# Side-chain swaps in a minibinder against a Sphingopyxis antitoxin-domain protein

The target was the antitoxin Xre/MbcA/ParS-like toxin-binding domain-containing protein from an unclassified Sphingopyxis.

Target sequence, possibly one domain of the protein: MMETSSEAQSRVLSEAVARVAALWSIGDDMLGEILGIAGNRAADLRNGTFRLARPDPAFRAGQYLVRLFQELAVLIGDDRSVMAWLQTENMDLGGRPIDLVRTEGGSRELLSYVETRRHRPDSGGAK

Starting binder sequence: SLAERFRELGRRAPGMSDEERDRESREVYEAFSDAGLWELWFLVLGEITAEKAAALEDEPEYEVELVFTRGGGIYFQPRRRPRR

This is the structural model for those sequences.
């Protein structure tokens, strides 16, 4: 039976979110905070028995997380440097970037910050 | 269009080396991101994924695996399912 485009989007997003969480060493409770779901639902996402789907707000939160990962990969490059950056106090943001991802609003603020740095002359952004 | 470029990449990917797939996937993602079109990139990714999954429908020992590249690219490859 063919998978619809909407079902594929849910699967792709859910797998990508789980992969980002693994790469960034985000545990189930923190992932639950990021997505606005219970920690046991985040564990189910990680083991493949739960998928993010529209119109659940967790779907959009997952999109922000994956987008943030991609933008940091462009700006900084390697995963170790990205992880170090996320955990380092950032005066422009008023805290550690990793703490901002705990809410949708913080994730949007962080994403905007990273995108602005990619397009400034003094950023490490690449083409 | 960028969407057509991404779909065409999905069709060419089986014939590419890993290095070519990584580079072209990164370039496509960056073009969408620079244009402010992340949502469209994601929608097209879903379309490509569904097409590749359909192509594996008669091969139940295989699944589509997501692979993240440097520079934020994502591409797909078949992977043999673990036995249960």
């Amino acid at each position: 039976m063919m998978e619809t485009s909407s079902e594929a989007q849910s699967r792709v997003l859910s797998e990508a979110v789980a992969r980002v969480a693994a790469l960034w060493s985000i545990g189930d409770d923190m992932l639950g905070e990021i997505l606005g779901i219970a920690g046991n639902r985040a564990a189910d996402l990680r083991n493949g028995t739960f998928r993010l789907a529209r119109p659940d707000p967790a779907f959009r939160a997952g999109q922000y997380l994956v987008r943030l990962f991609q933008e940091l990969a462009v700006l900084i490059g390697d995963d170790r440097s990205v992880m170090a950056w996320l955990q380092t106090e950032n005066m422009d943001l008023g805290g550690r970037p990793i703490d901002l991802v705990r809410t949708e609003g913080g994730s949007r603020e962080l994403l905007s910050y990273v995108e602005t740095r990619r397009h400034r002359p003094d950023s490490g952004g690449a083409k | 269009s960028l969407a057509e470029r991404f779909r065409e990449l999905g069709r060419r990917a089986p014939g590419m080396s890993d290095e070519e797939r990584d580079r072209e996937s990164r370039e496509v993602y960056e073009a969408f991101s620079d244009a402010g079109l992340w949502e469209l990139w994601f929608l097209v990714l879903g379309e490509i994924t569904a097409e590749k999954a359909a192509a594996l429908e008669d091969e139940p020992e295989y699944e589509v695996e997501l692979v993240f590249t440097r520079g934020g690219g994502i591409y797909f490859q078949p992977r043999r399912r673990p036995r249960r």

All structures were computed rather than measured, so every effect on binding is a prediction.

## Trial 1: E57F

In predicted binding, E57F fell far short of the starting design, which remained the running best. The binder's E57, in a loop, had hydrogen-bonded to the backbone of target M1. With phenylalanine there, the binder could not be placed reliably on the target. The ring cannot make that bond, which suggested a need for a polar side chain.

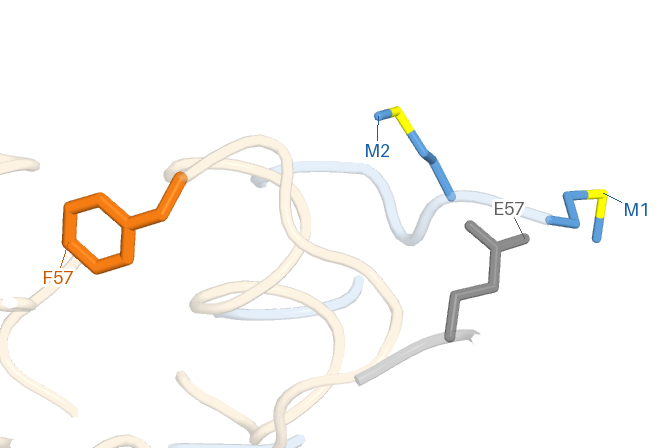
E57F overlaid on the earlier design's pose, with the old side chain gray, the new one orange, and target M1 and M2 blue. Each close-up shows one of several predicted models, with close polar atoms joined by dashes; the text goes by what most predictions agree on, which may be fewer bonds.

## Trial 2: P60E

The P60E mutant looked like a wash in the predictions and was set aside. Neither proline nor glutamate at this loop position kept steady contact with the target, probably why the added charge and backbone freedom mattered little.

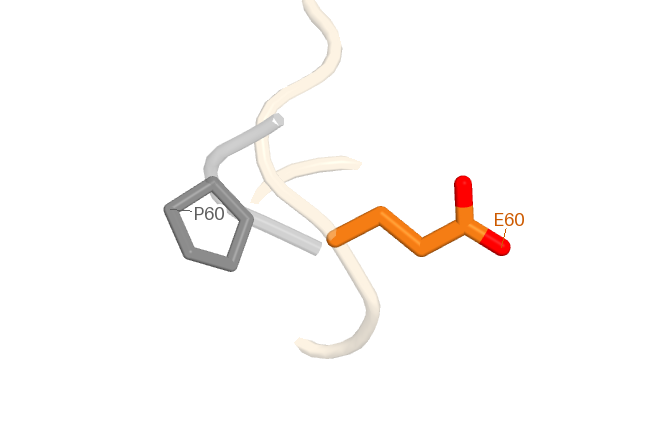
P60E, with no target residue near enough to be drawn.

## Trial 3: E47D and A53G

Predicted affinity stayed flat with E47D and A53G, and neither was kept. Both sat in the binder's third helix. E47 had only grazed target S5, whereas the shorter aspartate hydrogen-bonded to it. Glycine gave up A53's faint contact with target E3 and R11. These changes may have cancelled, or each may have been unimportant.

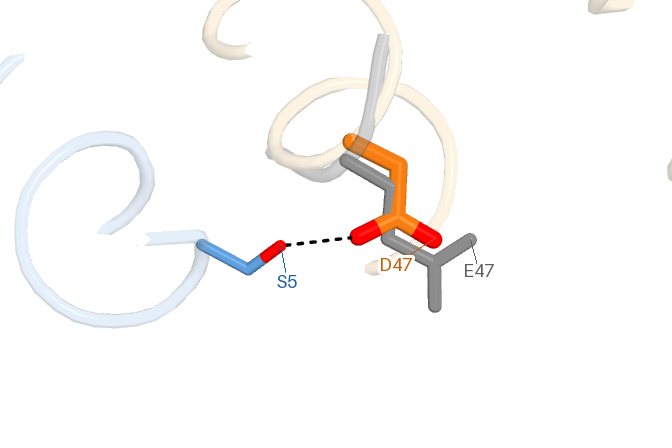
E47D beside target S5.

## Trial 4: E39K and G72A

With E39K and G72A, the binder was predicted to grip the target far worse, and both were dropped. In the third helix, E39 had formed a salt bridge with target R54 and a hydrogen bond with target Q63; lysine found no lasting partner. In the second strand, A72 retained glycine's backbone hydrogen bond to target Q70 and also leaned against that residue. Binder D34 gained a hydrogen bond to target H119. Repulsion between lysine and R54, or strain from replacing glycine, could have been responsible, but the pair did not separate them.

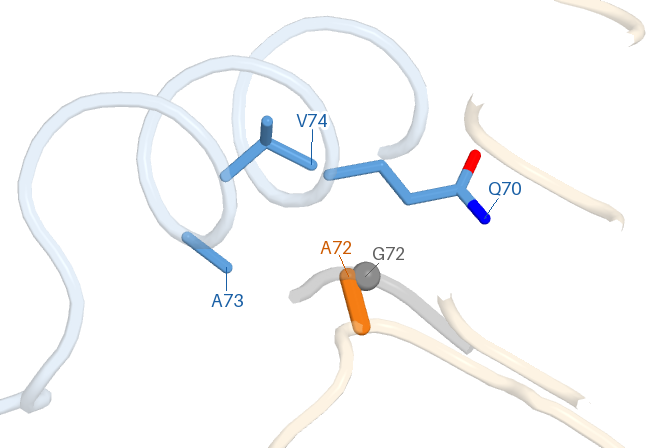
G72A with target Q70, A73 and V74.

## Trial 5: G46A

When G46A was applied, binding was expected to strengthen, and this variant became the running best. Glycine in the third helix had merely brushed target S5, A8 and Q9. Alanine nestled against A8 and Q9, while binder L43 also reached Q9 and binder W38 met target V66. The added methyl probably filled a gap, and alanine's preference for helices may have helped.

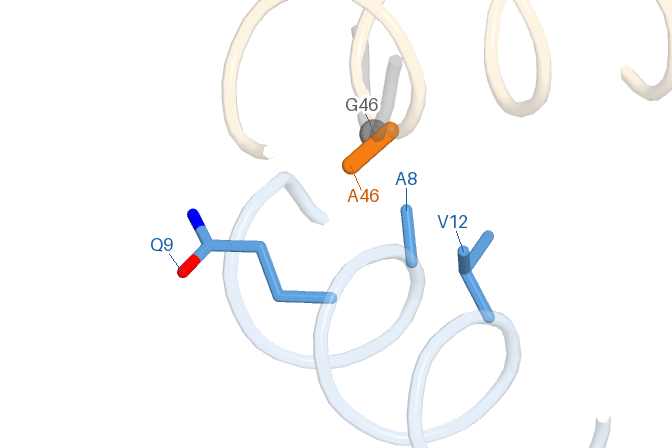
G46A with target A8, Q9 and V12.

## Trial 6: S33P

S33P underperformed the running best by a wide predicted margin and was discarded. Serine in the binder's second helix had hydrogen-bonded to target E71 and R118. Proline only skimmed target R118 and H119, and neighbouring binder D34 lost its salt bridge to R118. Proline lacks both a hydroxyl and a backbone amide hydrogen, so it likely disturbed the helix as well as these polar links.

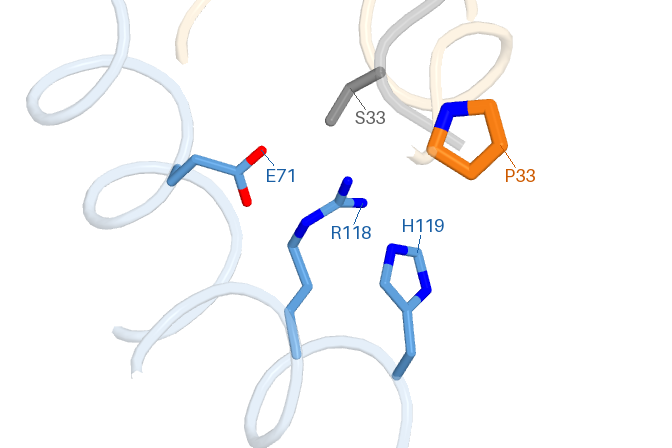
S33P with target E71, R118 and H119.

## Trial 7: T49G

The T49G mutant looked like an improvement in modelled binding, and the swap joined G46A in the running best. Threonine in the third helix had rested on target V12; glycine instead made a backbone hydrogen bond to target R11. Binder F68 gained contact with target V66 and Q70, and binder R70 formed a salt bridge with target D79. Removing the branched side chain may have let the backbone approach more closely.

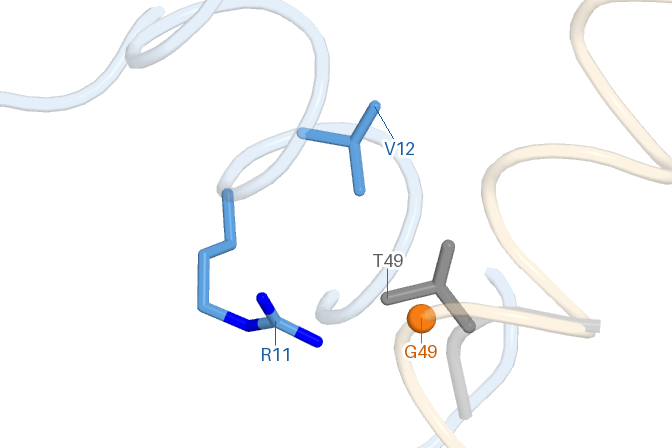
T49G with target R11 and V12.

## Trial 8: E30V and T69G

Predicted affinity went up with E30V and T69G, and both were carried forward. In the second helix, valine lay against target V74 as glutamate had, and binder R26 gained a hydrogen bond to V74's backbone. In the first strand, glycine gave up T69's marginal contact with target L23 and F69. The contacts that binder F68 and R70 had just gained disappeared. A nonpolar partner plausibly suited V74 better, though neither swap could be credited alone.

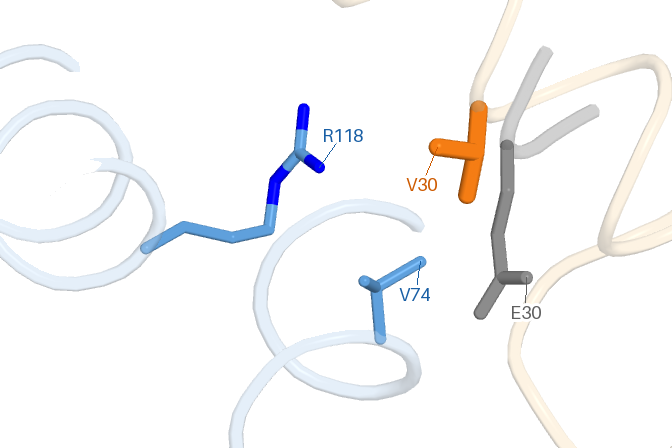
E30V with target V74 and R118.

## Trial 9: V30L

With V30L, the modelled grip was about the same, so valine stayed. Leucine also covered target V74. Binder L66 gained a backbone hydrogen bond to target R19, while binder R26 and D34 lost their hydrogen bonds to target V74 and H119, respectively. Either nonpolar side chain seemed adequate here.

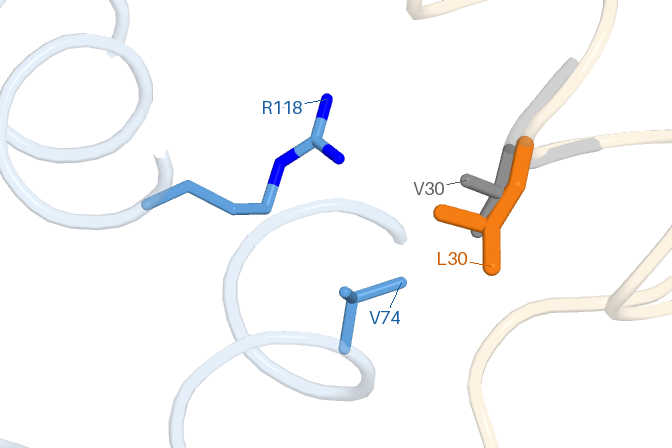
V30L with target V74 and R118.

## Trial 10: A46I

When A46I was applied, binding was expected to persist largely unchanged, and alanine was retained. Isoleucine touched target A8, Q9 and V12, as alanine did in the running best. Nearby packing rearranged: binder F42 traded target F59 for V12, which binder L45 no longer reached. The site apparently accommodated extra bulk without profiting from it.

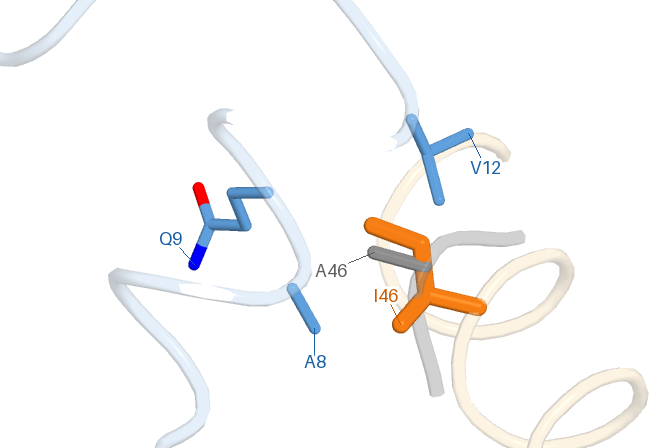
A46I with target A8, Q9 and V12.

## Trial 11: R26M

R26M roughly matched the running best in predicted binding and was not adopted. Arginine in the second helix had lain against target V74 and hydrogen-bonded to its backbone, whereas methionine made no consistent contact. Those interactions therefore appeared dispensable.

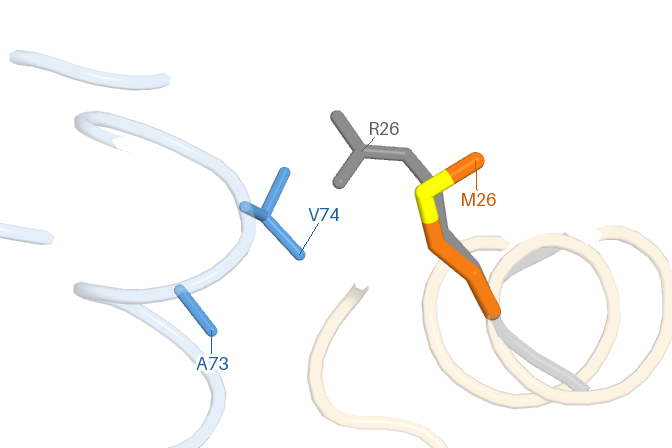
R26M with target A73 and V74.

## Trial 12: E39Q and F68I

The mutant carrying E39Q and F68I looked like a draw in the predictions, leaving the running best unchanged. Glutamine kept the hydrogen bond to target Q63 but lost the salt bridge to target R54. In the first strand, isoleucine preserved F68's contacts with target R19, L23 and F69, but not A16 and V20. Binder G72 lost its bond to target Q70. New contacts, from binder L66 to target R19 and binder I74 to target Q70, may have compensated.

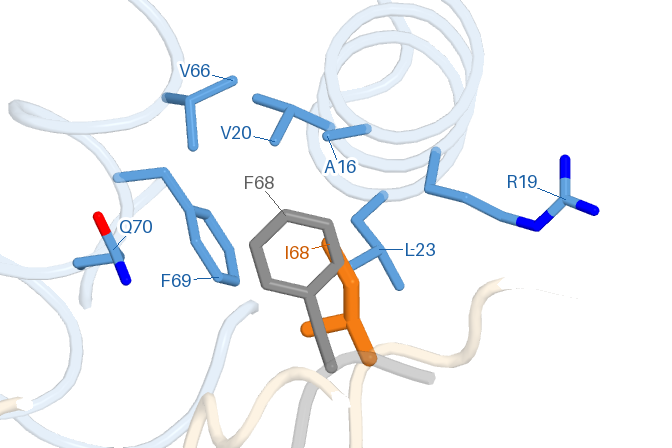
F68I with target residues including A16, R19, V20, L23 and F69.

## Trial 13: W38Y and F42W

Predicted affinity went down with W38Y and F42W, and both third-helix swaps were dropped. Tyrosine kept W38's contact with target R67 and hydrogen bond to target Q70, but lost target Q63 and V66. The larger W42 reached those residues and target V12, keeping L13 while leaving Q9 and F59. Binder L43 also lost target Q9. The original rings probably fitted this surface better, although either swap could have caused the decline.

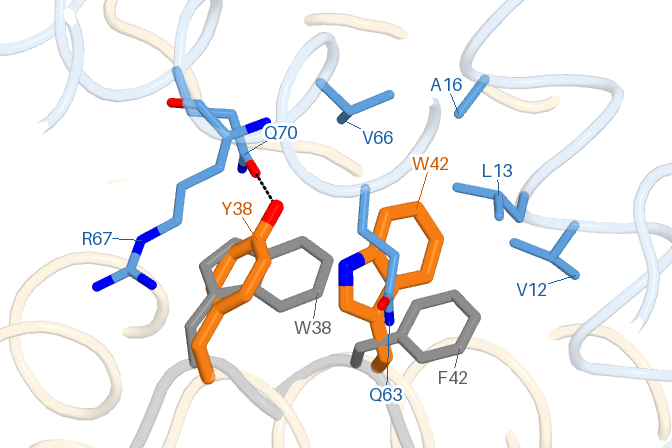
F42W and W38Y with target residues including V12, L13, Q63, V66, R67 and Q70.

## Trial 14: I74Y

With I74Y, the binder was predicted to hold on about as well, and isoleucine stayed. This second-strand residue had lightly touched target V66 and Q70; tyrosine grazed only Q70. Binder L66 gained backbone hydrogen bonds to target E15 and R19, perhaps offsetting the links to Q70 lost by binder W38 and W41.

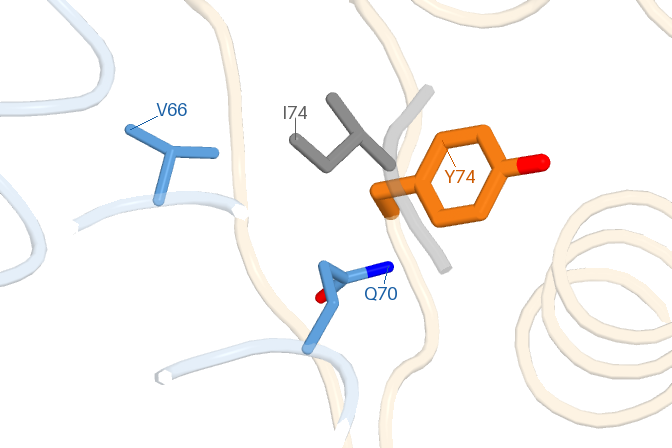
I74Y with target V66 and Q70.

## Trial 15: E39N

When E39N was applied, binding was expected to hold steady, and the swap was not kept. Asparagine scarcely reached target Q63 and made no salt bridge to target R54. The bridge thus seemed optional, so its loss alone was unlikely to explain trial 4.

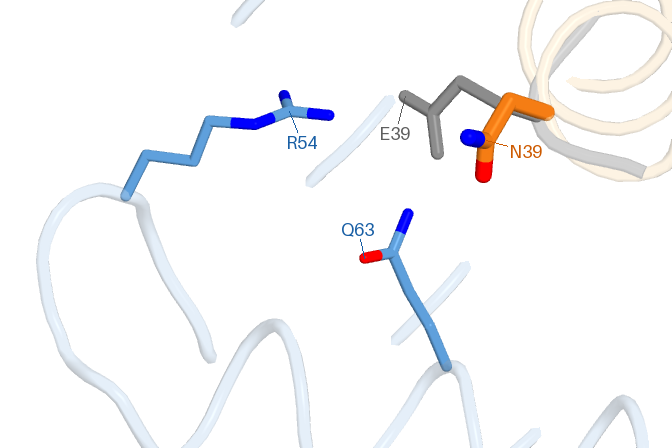
E39N with target R54 and Q63.

## Trial 16: E57D

E57D stood about level with the running best in computed binding, so glutamate remained. Aspartate preserved the hydrogen bond to the backbone of target M1, and binder L66 gained a backbone bond to target E15. Set beside E57F, this suggested that the carboxylate mattered more than side-chain length.

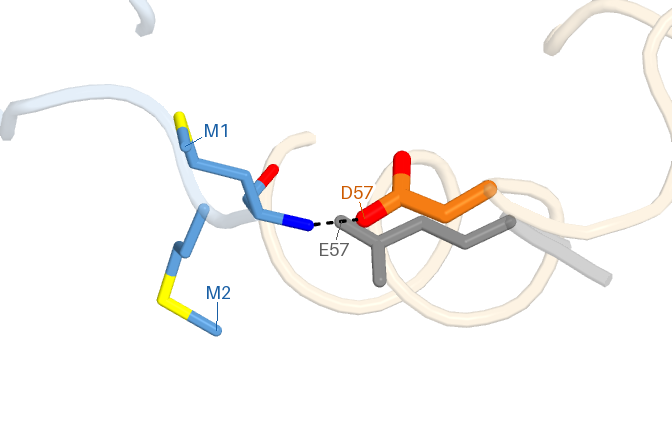
E57D with target M1 and M2.

## Trial 17: A50W

The A50W mutant looked like a large step backward in predicted binding and was rejected. Alanine in the third helix had sat just within reach of target E3, A8 and R11. Tryptophan pressed against A8, the binder shifted on the target, and binder R26 lost its hydrogen bond to target V74. The indole was probably too large for the space.

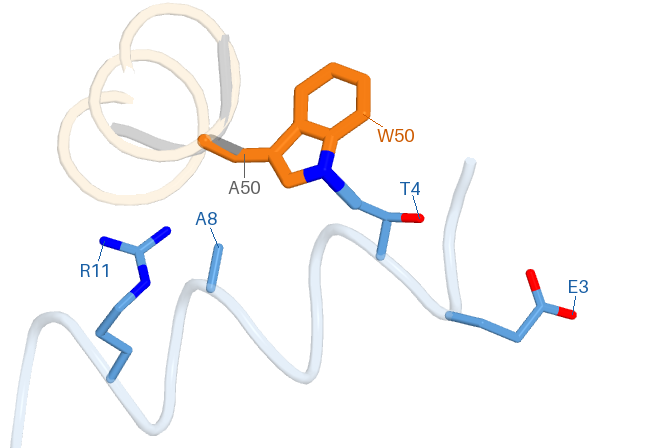
A50W with target E3, T4, A8 and R11.

## The design carrying G46A, T49G, E30V and T69G

The overall best came from trial 8. It was predicted to bind far better than the start, and its interface was modelled with confidence.

Final binder sequence: SLAERFRELGRRAPGMSDEERDRESREVYVAFSDAGLWELWFLVLAEIGAEKAAALEDEPEYEVELVFGRGGGIYFQPRRRPRR

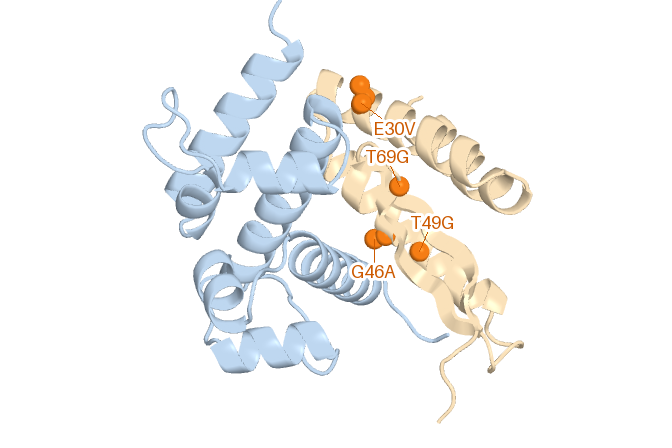
The final complex, with the target pale blue, the binder pale orange, and side chains differing from the start as orange spheres.

## What this target wants from a binder

The predictions favoured a largely nonpolar third helix: binder W38 and W41 against the target helix bearing Q70, and binder F42, L43, L45 and A46 along the one bearing Q9 and V12. Binder F68 covered the target patch around A16, L23 and F69. Position 46 did well with alanine or isoleucine, 49 with glycine, 50 with a small residue, and 30 with valine or leucine facing target V74.

Favoured polar links joined binder S33 and D34 to the target's E71 and R118 region, and an acidic residue at binder position 57 to target M1. The contacts of binder R26 and E39 appeared more expendable.

The predictions argued against proline at binder position 33, tryptophan at 50 and phenylalanine at 57. They also disfavoured E39K with G72A, and W38Y with F42W, each judged only as a pair.